# Nanobody variants against a stress-response A/B barrel protein

The target was a bacterial stress-response A/B barrel domain-containing protein. Its site combined a helical surface with neighbouring strands and loops. Every structure and binding verdict here came from computation rather than experiment.

Target sequence: MKNEIHKANDSVLRHVVLFKFKEGTSAIDVKKVEDAFSALPTKIPQILSYEWGLNNSPEGLEKGFTHCFFLTFKSEEDRAIYLPHPDHKAFGQVLTPFLEDVLVIDYWTK

Starting nanobody: EVQLVESGGGLVQPGGSLTLSCAASGFTVQSYSSAWYRQAPGKKRELVAGIFLFDVETYMDSVKGRFTISRDNAKNSVYLQMNSLRAEDTAVYYCATSTRAVGSDYDPDDNDLWGQGTLVTVSS

Modelled complex:
């Protein structure tokens, strides 16, 4: 039964970020944001895993959010290193001219 | 109640420095875009500096390198450090916050909240 006890420490911290871009933002500028975000895992070792995708939900409940960026941290301490990180701020400079709205959900996995 | 209160204005000689403070109550400045505007007599109110999501900062060209905007989330306050002041910086300075605008492409009409203003006079 030792293997069953070992699973109690598998929780990770998710950081889920949804973007809504200003109407009329060009595909070229959107791609700059996508590429800049995707470069963060190579610069910030606290990011344990990273994925992103375009919102294709069919129910009409997307509220204009087109992009989801999904990060994983091992701890709140690692998130606290990530958020003020100079490369994260540099990403913010690429993003914010085009950003209409953002939704952020952070949670520990159950 | 929700409000913004500016302080720190005054009379200063050219080349001098001032720090303006904007204390917020009833809401958290960390979650919103905040900016400093100024209005000189007979002129329209103009954006001086803004601080946005991810602490991204923007400045009007004439103040770049002289002014610094910052945010202290623990004190729920936004600041404008003004160095190398010039006579043309004389104006009433206003703090403003938008609860809806998150981007650095900031429209002053999107502000939900304004302070009452603090006067800065730069004179010999």
């Amino acid at each position: 039964m030792k293997n069953e006890i070992h699973k109690a420490n598998d929780s990770v911290l998710r950081h889920v970020v949804l973007f809504k871009f200003k109407e009329g933002t060009s595909a070229i500028d959107v791609k700059k944001v996508e590429d800049a975000f995707s470069a963060l895992p190579t610069k910030i070792p606290q990011i344990l895993s990273y994925e992103w995708g375009l919102n294709n939900s069919p129910e009409g409940l997307e509220k204009g959010f087109t992009h989801c960026f999904f990060l994983t941290f091992k701890s709140e301490e690692d998130r606290a290193i990530y958020l003020p990180h100079p490369d994260h701020k540099a990403f913010g400079q690429v993003l914010t001219p085009f950003l209409e709205d953002v939704l952020v959900i952070d949670y520990w996995t159950k | 109640e929700v409000q913004l209160v500016e302080s720190g204005g005054g009379l200063v000689q050219p080349g001098g420095s001032l720090t303006l403070s904007c204390a917020a109550s009833g809401f958290t400045v960390q979650s919103y875009s905040s900016a400093w505007y100024r209005q000189a007599p007979g002129k329209k109110r103009e954006l001086v500096a803004g601080i946005f999501l991810f602490d991204v900062e923007t400045y009007m060209d004439s103040v770049k390198g002289r002014f610094t905007i910052s945010r202290d989330n623990a004190k729920n306050s936004v600041y404008l450090q003004m160095n190398s002041l010039r006579a043309e910086d004389t104006a009433v300075y206003y703090c403003a916050t938008s609860t809806r605008a998150v981007g650095s492409d900031y429209d002053p009409d999107d502000n939900d909240l304004w302070g009452q203003g603090t006067l800065v006079t730069v004179s010999s």

Residues are numbered sequentially along each chain, without an antibody numbering scheme.

In the starting model, the binder's CDR2 lay along the helix. Its Phe54 met target His88, Phe91, Gly92 and Leu95, its Val56 covered target Gly92 and Gln93, and its Glu57 formed a salt bridge with target Lys89. The binder's CDR3 reached target Lys22, Thr96 and Leu99. Each mutant was built on, and compared with, the current lead, initially this design.

## CDR2 and CDR3 across the site

The first mutant, D55Q with V56W, was predicted to impair binding. Binder Asp55 had grazed target Lys89, while binder Val56 sat against the helix. The mutant could not be placed reliably, so its new contacts were unknown. Tryptophan may have been too bulky, but the effects of the two edits could not be separated.

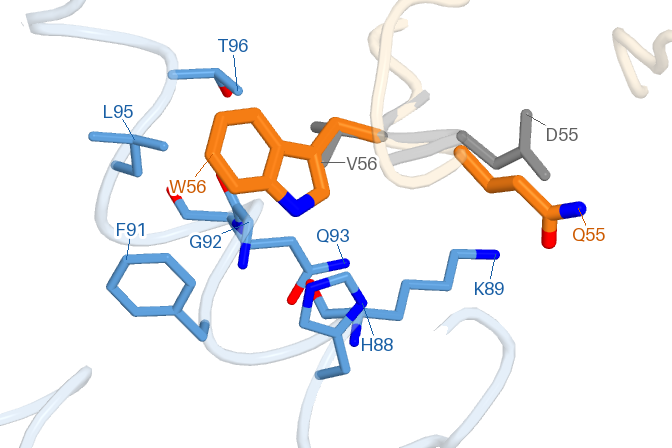
V56W and D55Q laid onto the earlier pose, with old side chains gray, new ones orange and target residues, including Lys89, Gly92 and Gln93, blue. These views use one predicted model apiece and draw its polar contacts as dashes; the text counts only contacts that most of the models share.

V56T with V102F underperformed in silico. The binder's Val56 had rested on target Gly92 and Gln93, and its Val102 on target Leu99. No dependable pose emerged. Threonine makes a valine-shaped side chain more polar and phenylalanine needs more room, so either could have disturbed the fit.

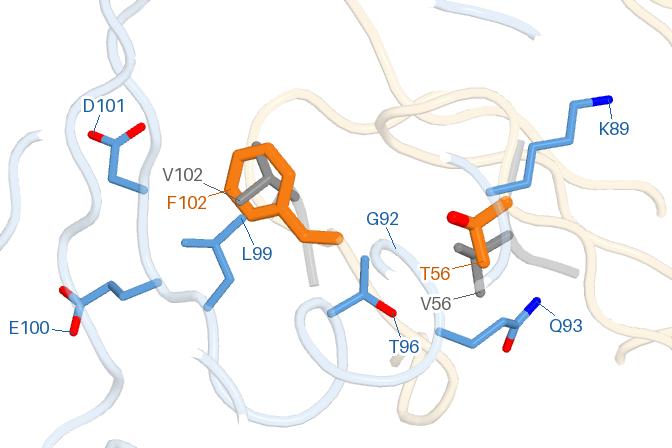
V56T and V102F with target Gly92, Gln93, Thr96 and Leu99.

S104M left predicted binding about the same and was not kept. Binder Ser104 had hydrogen-bonded to target Thr96 through both side chain and backbone. Methionine lost the side-chain bond, kept the backbone one, reached target Pro97 and bonded through its backbone to target Lys22. The hydroxyl therefore seemed replaceable, perhaps because the new contacts compensated.

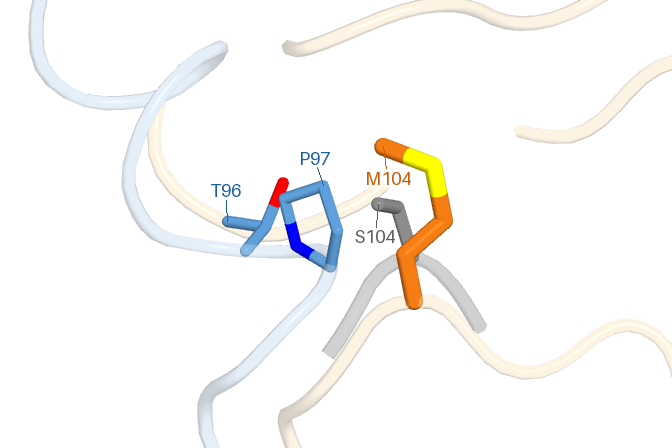
S104M beside target Thr96 and Pro97.

With L53R and F54S, the modelled interface deteriorated sharply. Binder Leu53 had leaned on target Val102, and binder Phe54 had covered the patch around target Phe91. The new arrangement was uncertain, but trading two hydrophobic side chains for a charged one and a small polar one probably removed much of that packing.

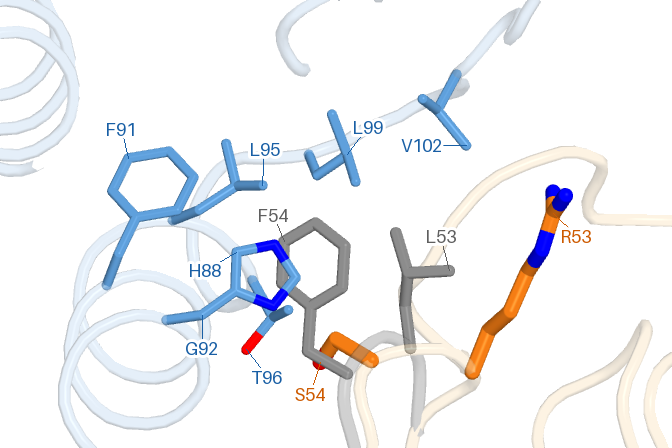
L53R and F54S laid onto the earlier pose, with target His88, Phe91, Leu95 and Val102.

F54V with D105K was expected to be a far weaker binder, and it yielded no trustworthy pose. Valine is hydrophobic but probably too short to cover the helix as binder Phe54 had. Binder Asp105 had lain against target Lys22, so a lysine there might also have brought like charges together.

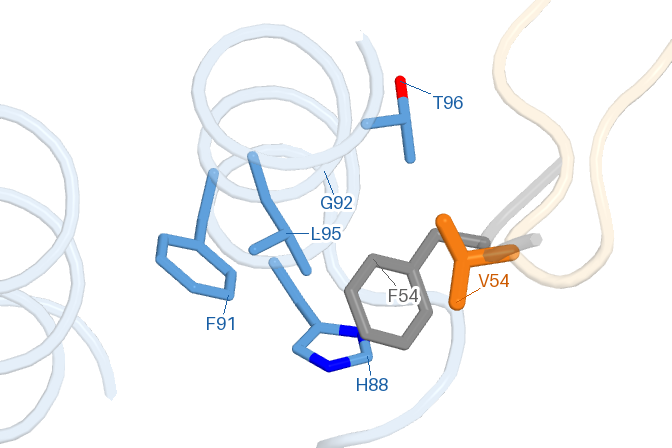
F54V laid onto the earlier pose, with target His88, Phe91, Gly92 and Leu95.

Together, R100H, G103H and D105M were predicted to diminish binding. In the binder, Arg100 had lacked a steady partner, Gly103 had skimmed target Thr96 and Leu99, and Asp105 had met target Lys22. The complex was too uncertain to interpret, though replacing glycine may have restricted the loop's shape.

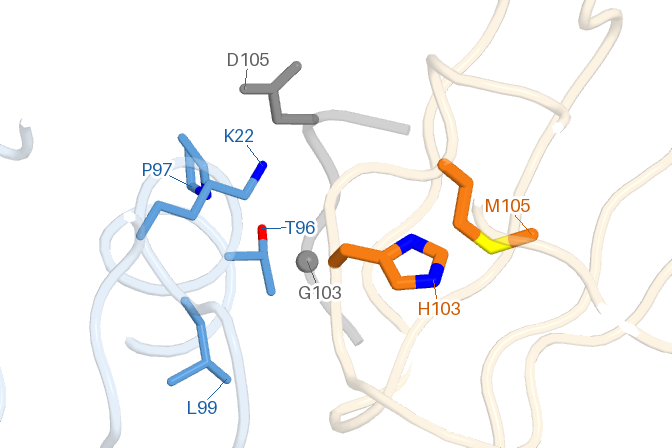
G103H and D105M with target Lys22, Thr96, Pro97 and Leu99.

E57Y with V102Y underperformed in silico. The first edit removed the charge that had paired with target Lys89, and the second put a large ring where valine had met target Leu99. Either was a plausible cost, but no reliable pose showed what the tyrosines did.

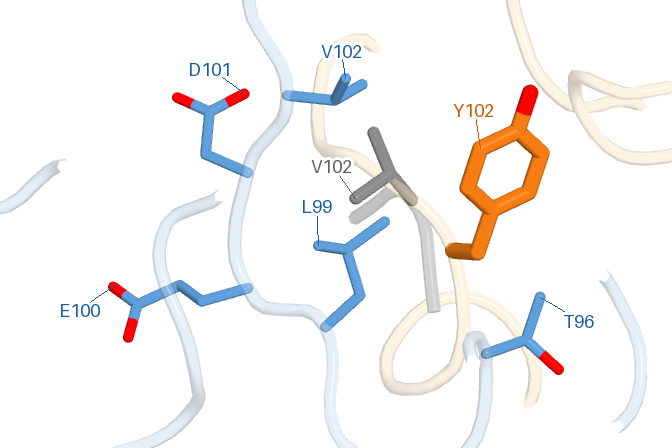
V102Y near target Leu99, Asp101 and Val102.

## The base of CDR3 and the helix face

N111Y was predicted to improve binding and became the current lead. Neither asparagine nor tyrosine at this binder position held a steady target contact. Elsewhere, binder Ser104 gained hydrogen bonds from its backbone to target Lys22 and from its side chain to the backbone of target Thr96. The benefit was probably indirect, through the positioning of CDR3.

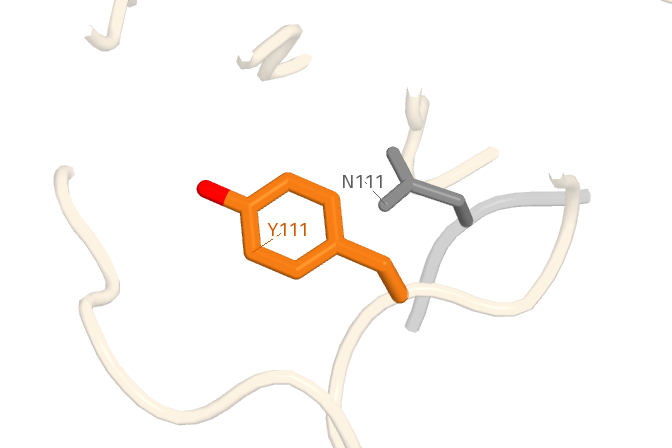
N111Y, with no target residue close enough to be drawn.

D55W with D105W was predicted to impair binding severely. The binder's Asp55 and Asp105 had only brushed target Lys89 and Lys22, respectively, and the mutant had no credible placement. Two bulky rings may have crowded the interface, or the acids may have supplied useful attraction to the lysines.

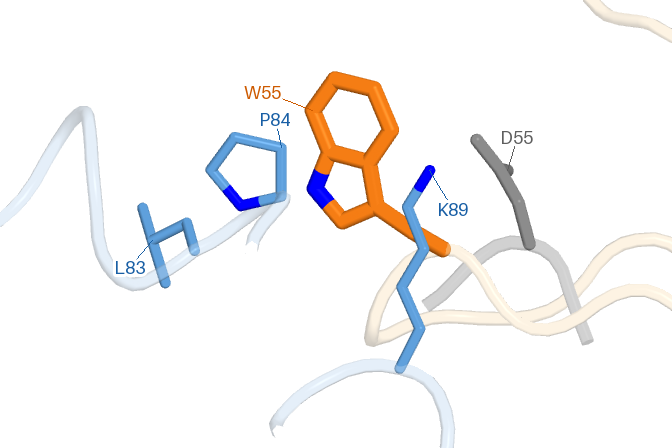
D55W with target Leu83, Pro84 and Lys89.

F52Y with F54Y outperformed the current lead in silico and replaced it. Binder Tyr52 touched target Thr96 more lightly than phenylalanine had, while binder Tyr54 stayed on target His88 and Phe91 but lost Gly92. Both edits kept an aromatic ring and added a hydroxyl. The contacts did not explain the gain, and neither edit could be credited alone.

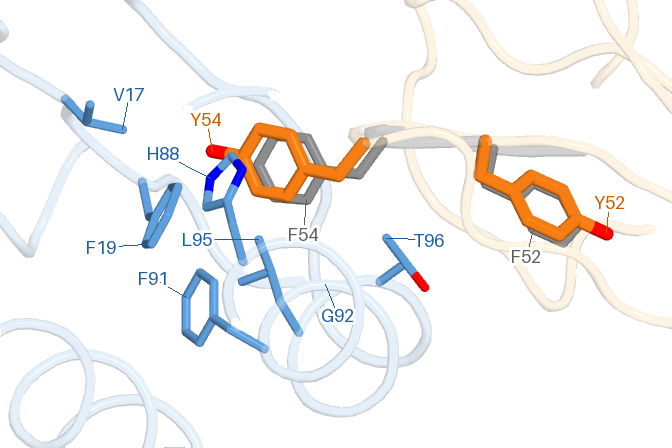
F52Y and F54Y with target Val17, Phe19, His88, Phe91 and Thr96.

The modelled interface deteriorated greatly with Y54K and D55K. Binder Tyr54 had lain against target His88 and Phe91, and the backbone of binder Asp55 had by now bonded to target Lys89. The new contacts could not be established. Losing the ring and adding positive charge near that lysine were both likely penalties.

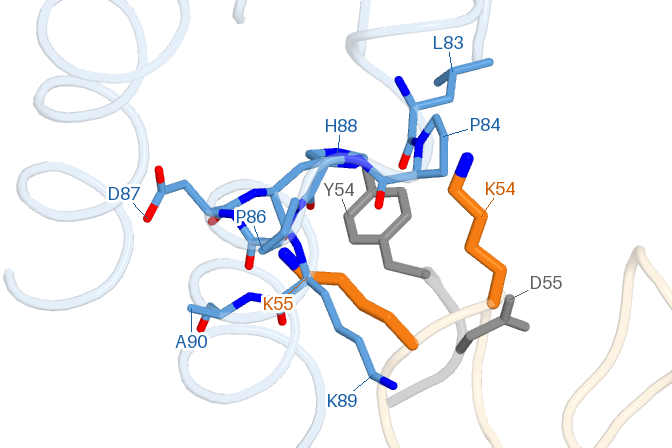
Y54K and D55K laid onto the earlier pose, with target Asp87, His88 and Lys89.

The mutant carrying S33N, Y52N and Y54F was expected to be a weaker binder. Binder position 33 had no stable contact before or after. The binder's Asn52 gained a hydrogen bond to target Thr96, and its Phe54 met target His88, Gly92 and Leu95 but not Phe91. Meanwhile, binder Ser104 lost its packing on target Thr96 and its backbone bonds to that residue and target Lys22. The loosened CDR3 may have outweighed the new bond.

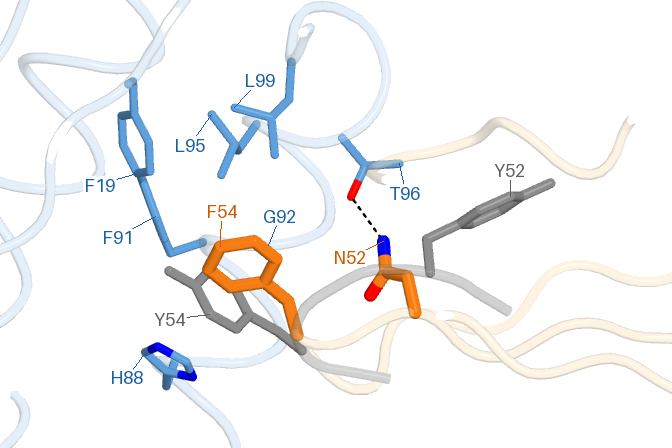
Y52N and Y54F with target His88, Gly92, Leu95 and Thr96.

Y52F, E57T and V102I together were predicted to diminish binding. Binder position 52 still grazed target Thr96. The binder's Ile102 added target Asp101 to its contacts with target Leu99 and Val102, and its Ser104 gained a hydrogen bond to target Thr96. However, binder Thr57 could not keep the salt bridge to target Lys89, a plausible though unisolated cause of the decline.

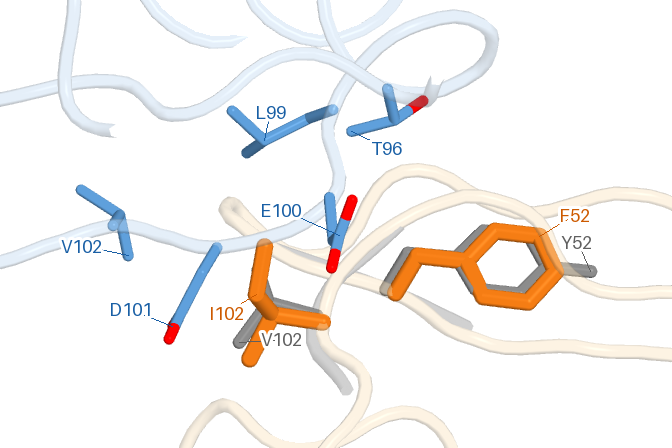
Y52F and V102I with target Thr96, Leu99, Asp101 and Val102.

## The CDR3 loop and its neighbours

Combining D55T, G103L and Y106F was predicted to impair binding greatly. The binder's Asp55 had bonded through its backbone to target Lys89, and its Gly103 had brushed target Thr96 and Leu99. Its Tyr106 had rested on target Lys22 and hydrogen-bonded to the backbone of target Leu99. Phenylalanine lacks the hydroxyl for that bond, but without a dependable pose the cause stayed open.

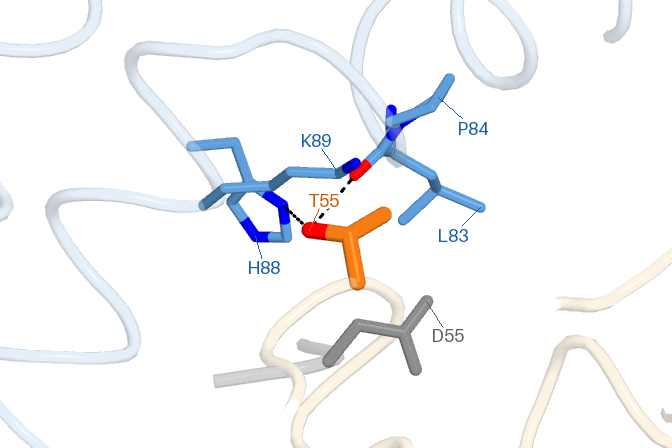
D55T near target Leu83, Pro84, His88 and Lys89.

G103L alone underperformed by a wide margin in silico. Leucine lost glycine's light contacts with target Thr96 and Leu99, and binder Ser104 lost its backbone bond and packing with target Thr96. Glycine probably permitted a turn or close approach that leucine could not. This edit could have accounted for much of the previous mutant's decline.

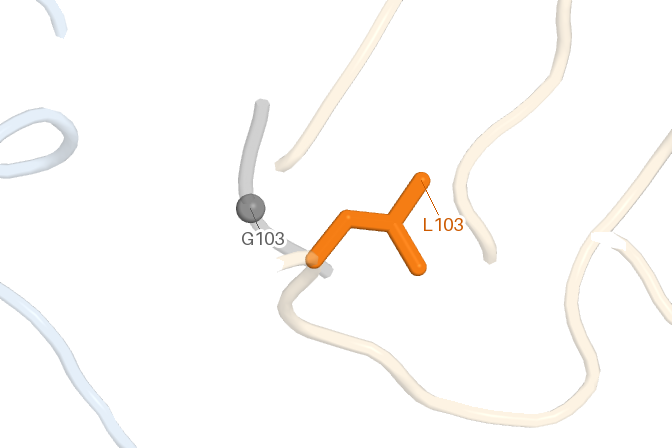
G103L, with the old binder laid onto the new pose and no target residue near enough to draw.

V102M was expected to give a weaker binder. Binder Val102 had touched both target Leu99 and target Val102, whereas methionine kept only the latter. A compact, branched side chain seemed to suit this hydrophobic patch better than a long, flexible one.

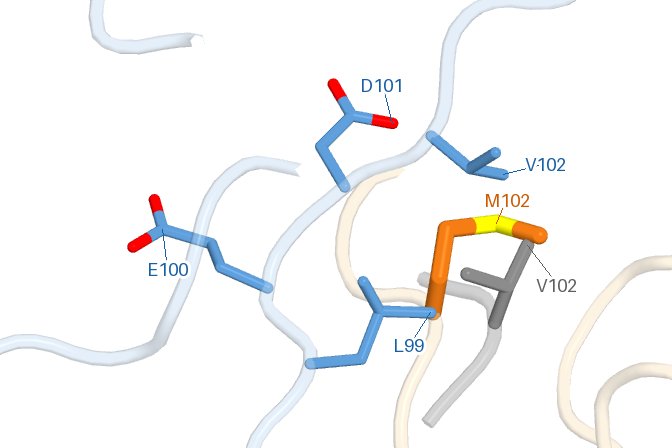
V102M with target Leu99, Glu100, Asp101 and Val102.

Y32K, D105G and Y106N were together predicted to boost binding, and all were carried into the current lead. Binder position 32 had no steady contact either way. The binder's Gly105 still grazed target Lys22 but no longer Pro97, and its Asn106 gave up tyrosine's contacts with target Lys22 and Leu99. These losses did not explain the gain, though they suggested that binder Asp105 and Tyr106 were dispensable.

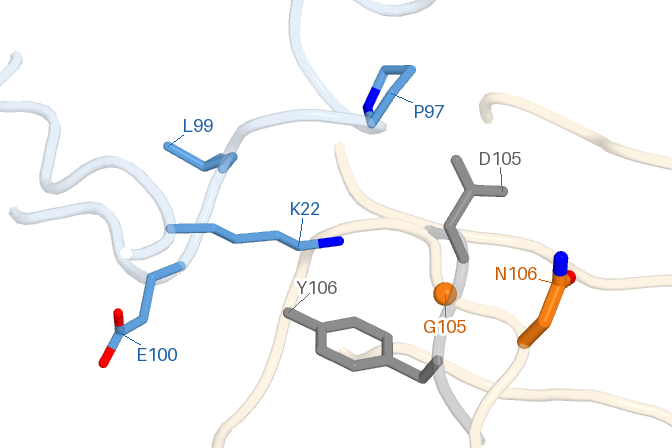
D105G and Y106N with target Lys22, Pro97, Leu99 and Glu100.

With Y54I and R100K, the modelled interface deteriorated steeply. Binder Ile54 kept target His88 but lost Phe91, and binder Lys100 lost arginine's faint contact with target Asp101. The missing ring seemed the likelier cause, consistent with the other non-aromatic residues tried at binder position 54.

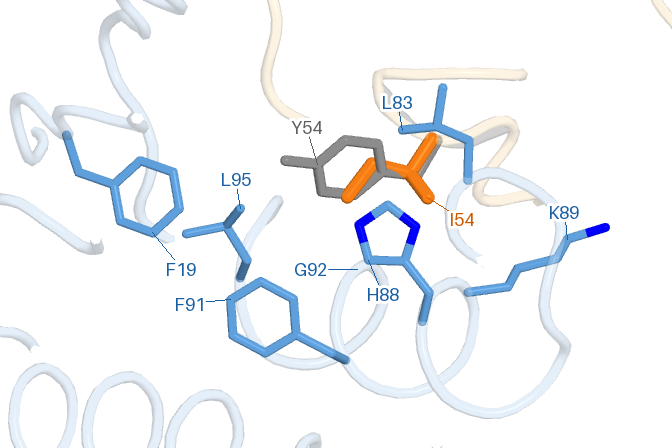
Y54I with target Phe19, His88, Phe91 and Leu95.

## The whole interface

The best design overall carried Y32K, F52Y, F54Y, D105G, Y106N and N111Y. It was expected to be a far stronger binder than the start, and its interface was modelled with confidence.

Final nanobody: EVQLVESGGGLVQPGGSLTLSCAASGFTVQSKSSAWYRQAPGKKRELVAGIYLYDVETYMDSVKGRFTISRDNAKNSVYLQMNSLRAEDTAVYYCATSTRAVGSGNDPDDYDLWGQGTLVTVSS

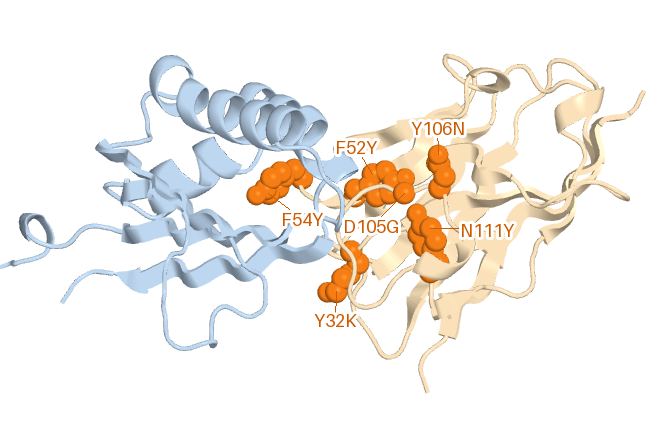
The whole final complex, with the target pale blue, the binder pale orange and side chains that differ from the start as orange spheres.

Along the helix, the predictions favored an aromatic ring at binder position 54 against target His88 and Phe91, with tyrosines at both 52 and 54 as the best pairing tried. They also favored keeping the binder's hydrophobic Leu53 on target Val102, its compact Val56 on the helix, and its acidic Asp55 and Glu57 near target Lys89. All of these preferences rested on combined edits.

In CDR3, the predictions favored binder Val102 against target Leu99 and Val102, glycine at binder position 103, and a backbone at 104 able to bond to target Thr96, with either serine or methionine. Binder Tyr111 helped without steady target contact, and Gly105 and Asn106 were favored as a group with Lys32. The models argued against non-aromatic residues at binder position 54, long or bulky ones at 102, a large side chain at 103, and giving up the salt bridge to target Lys89.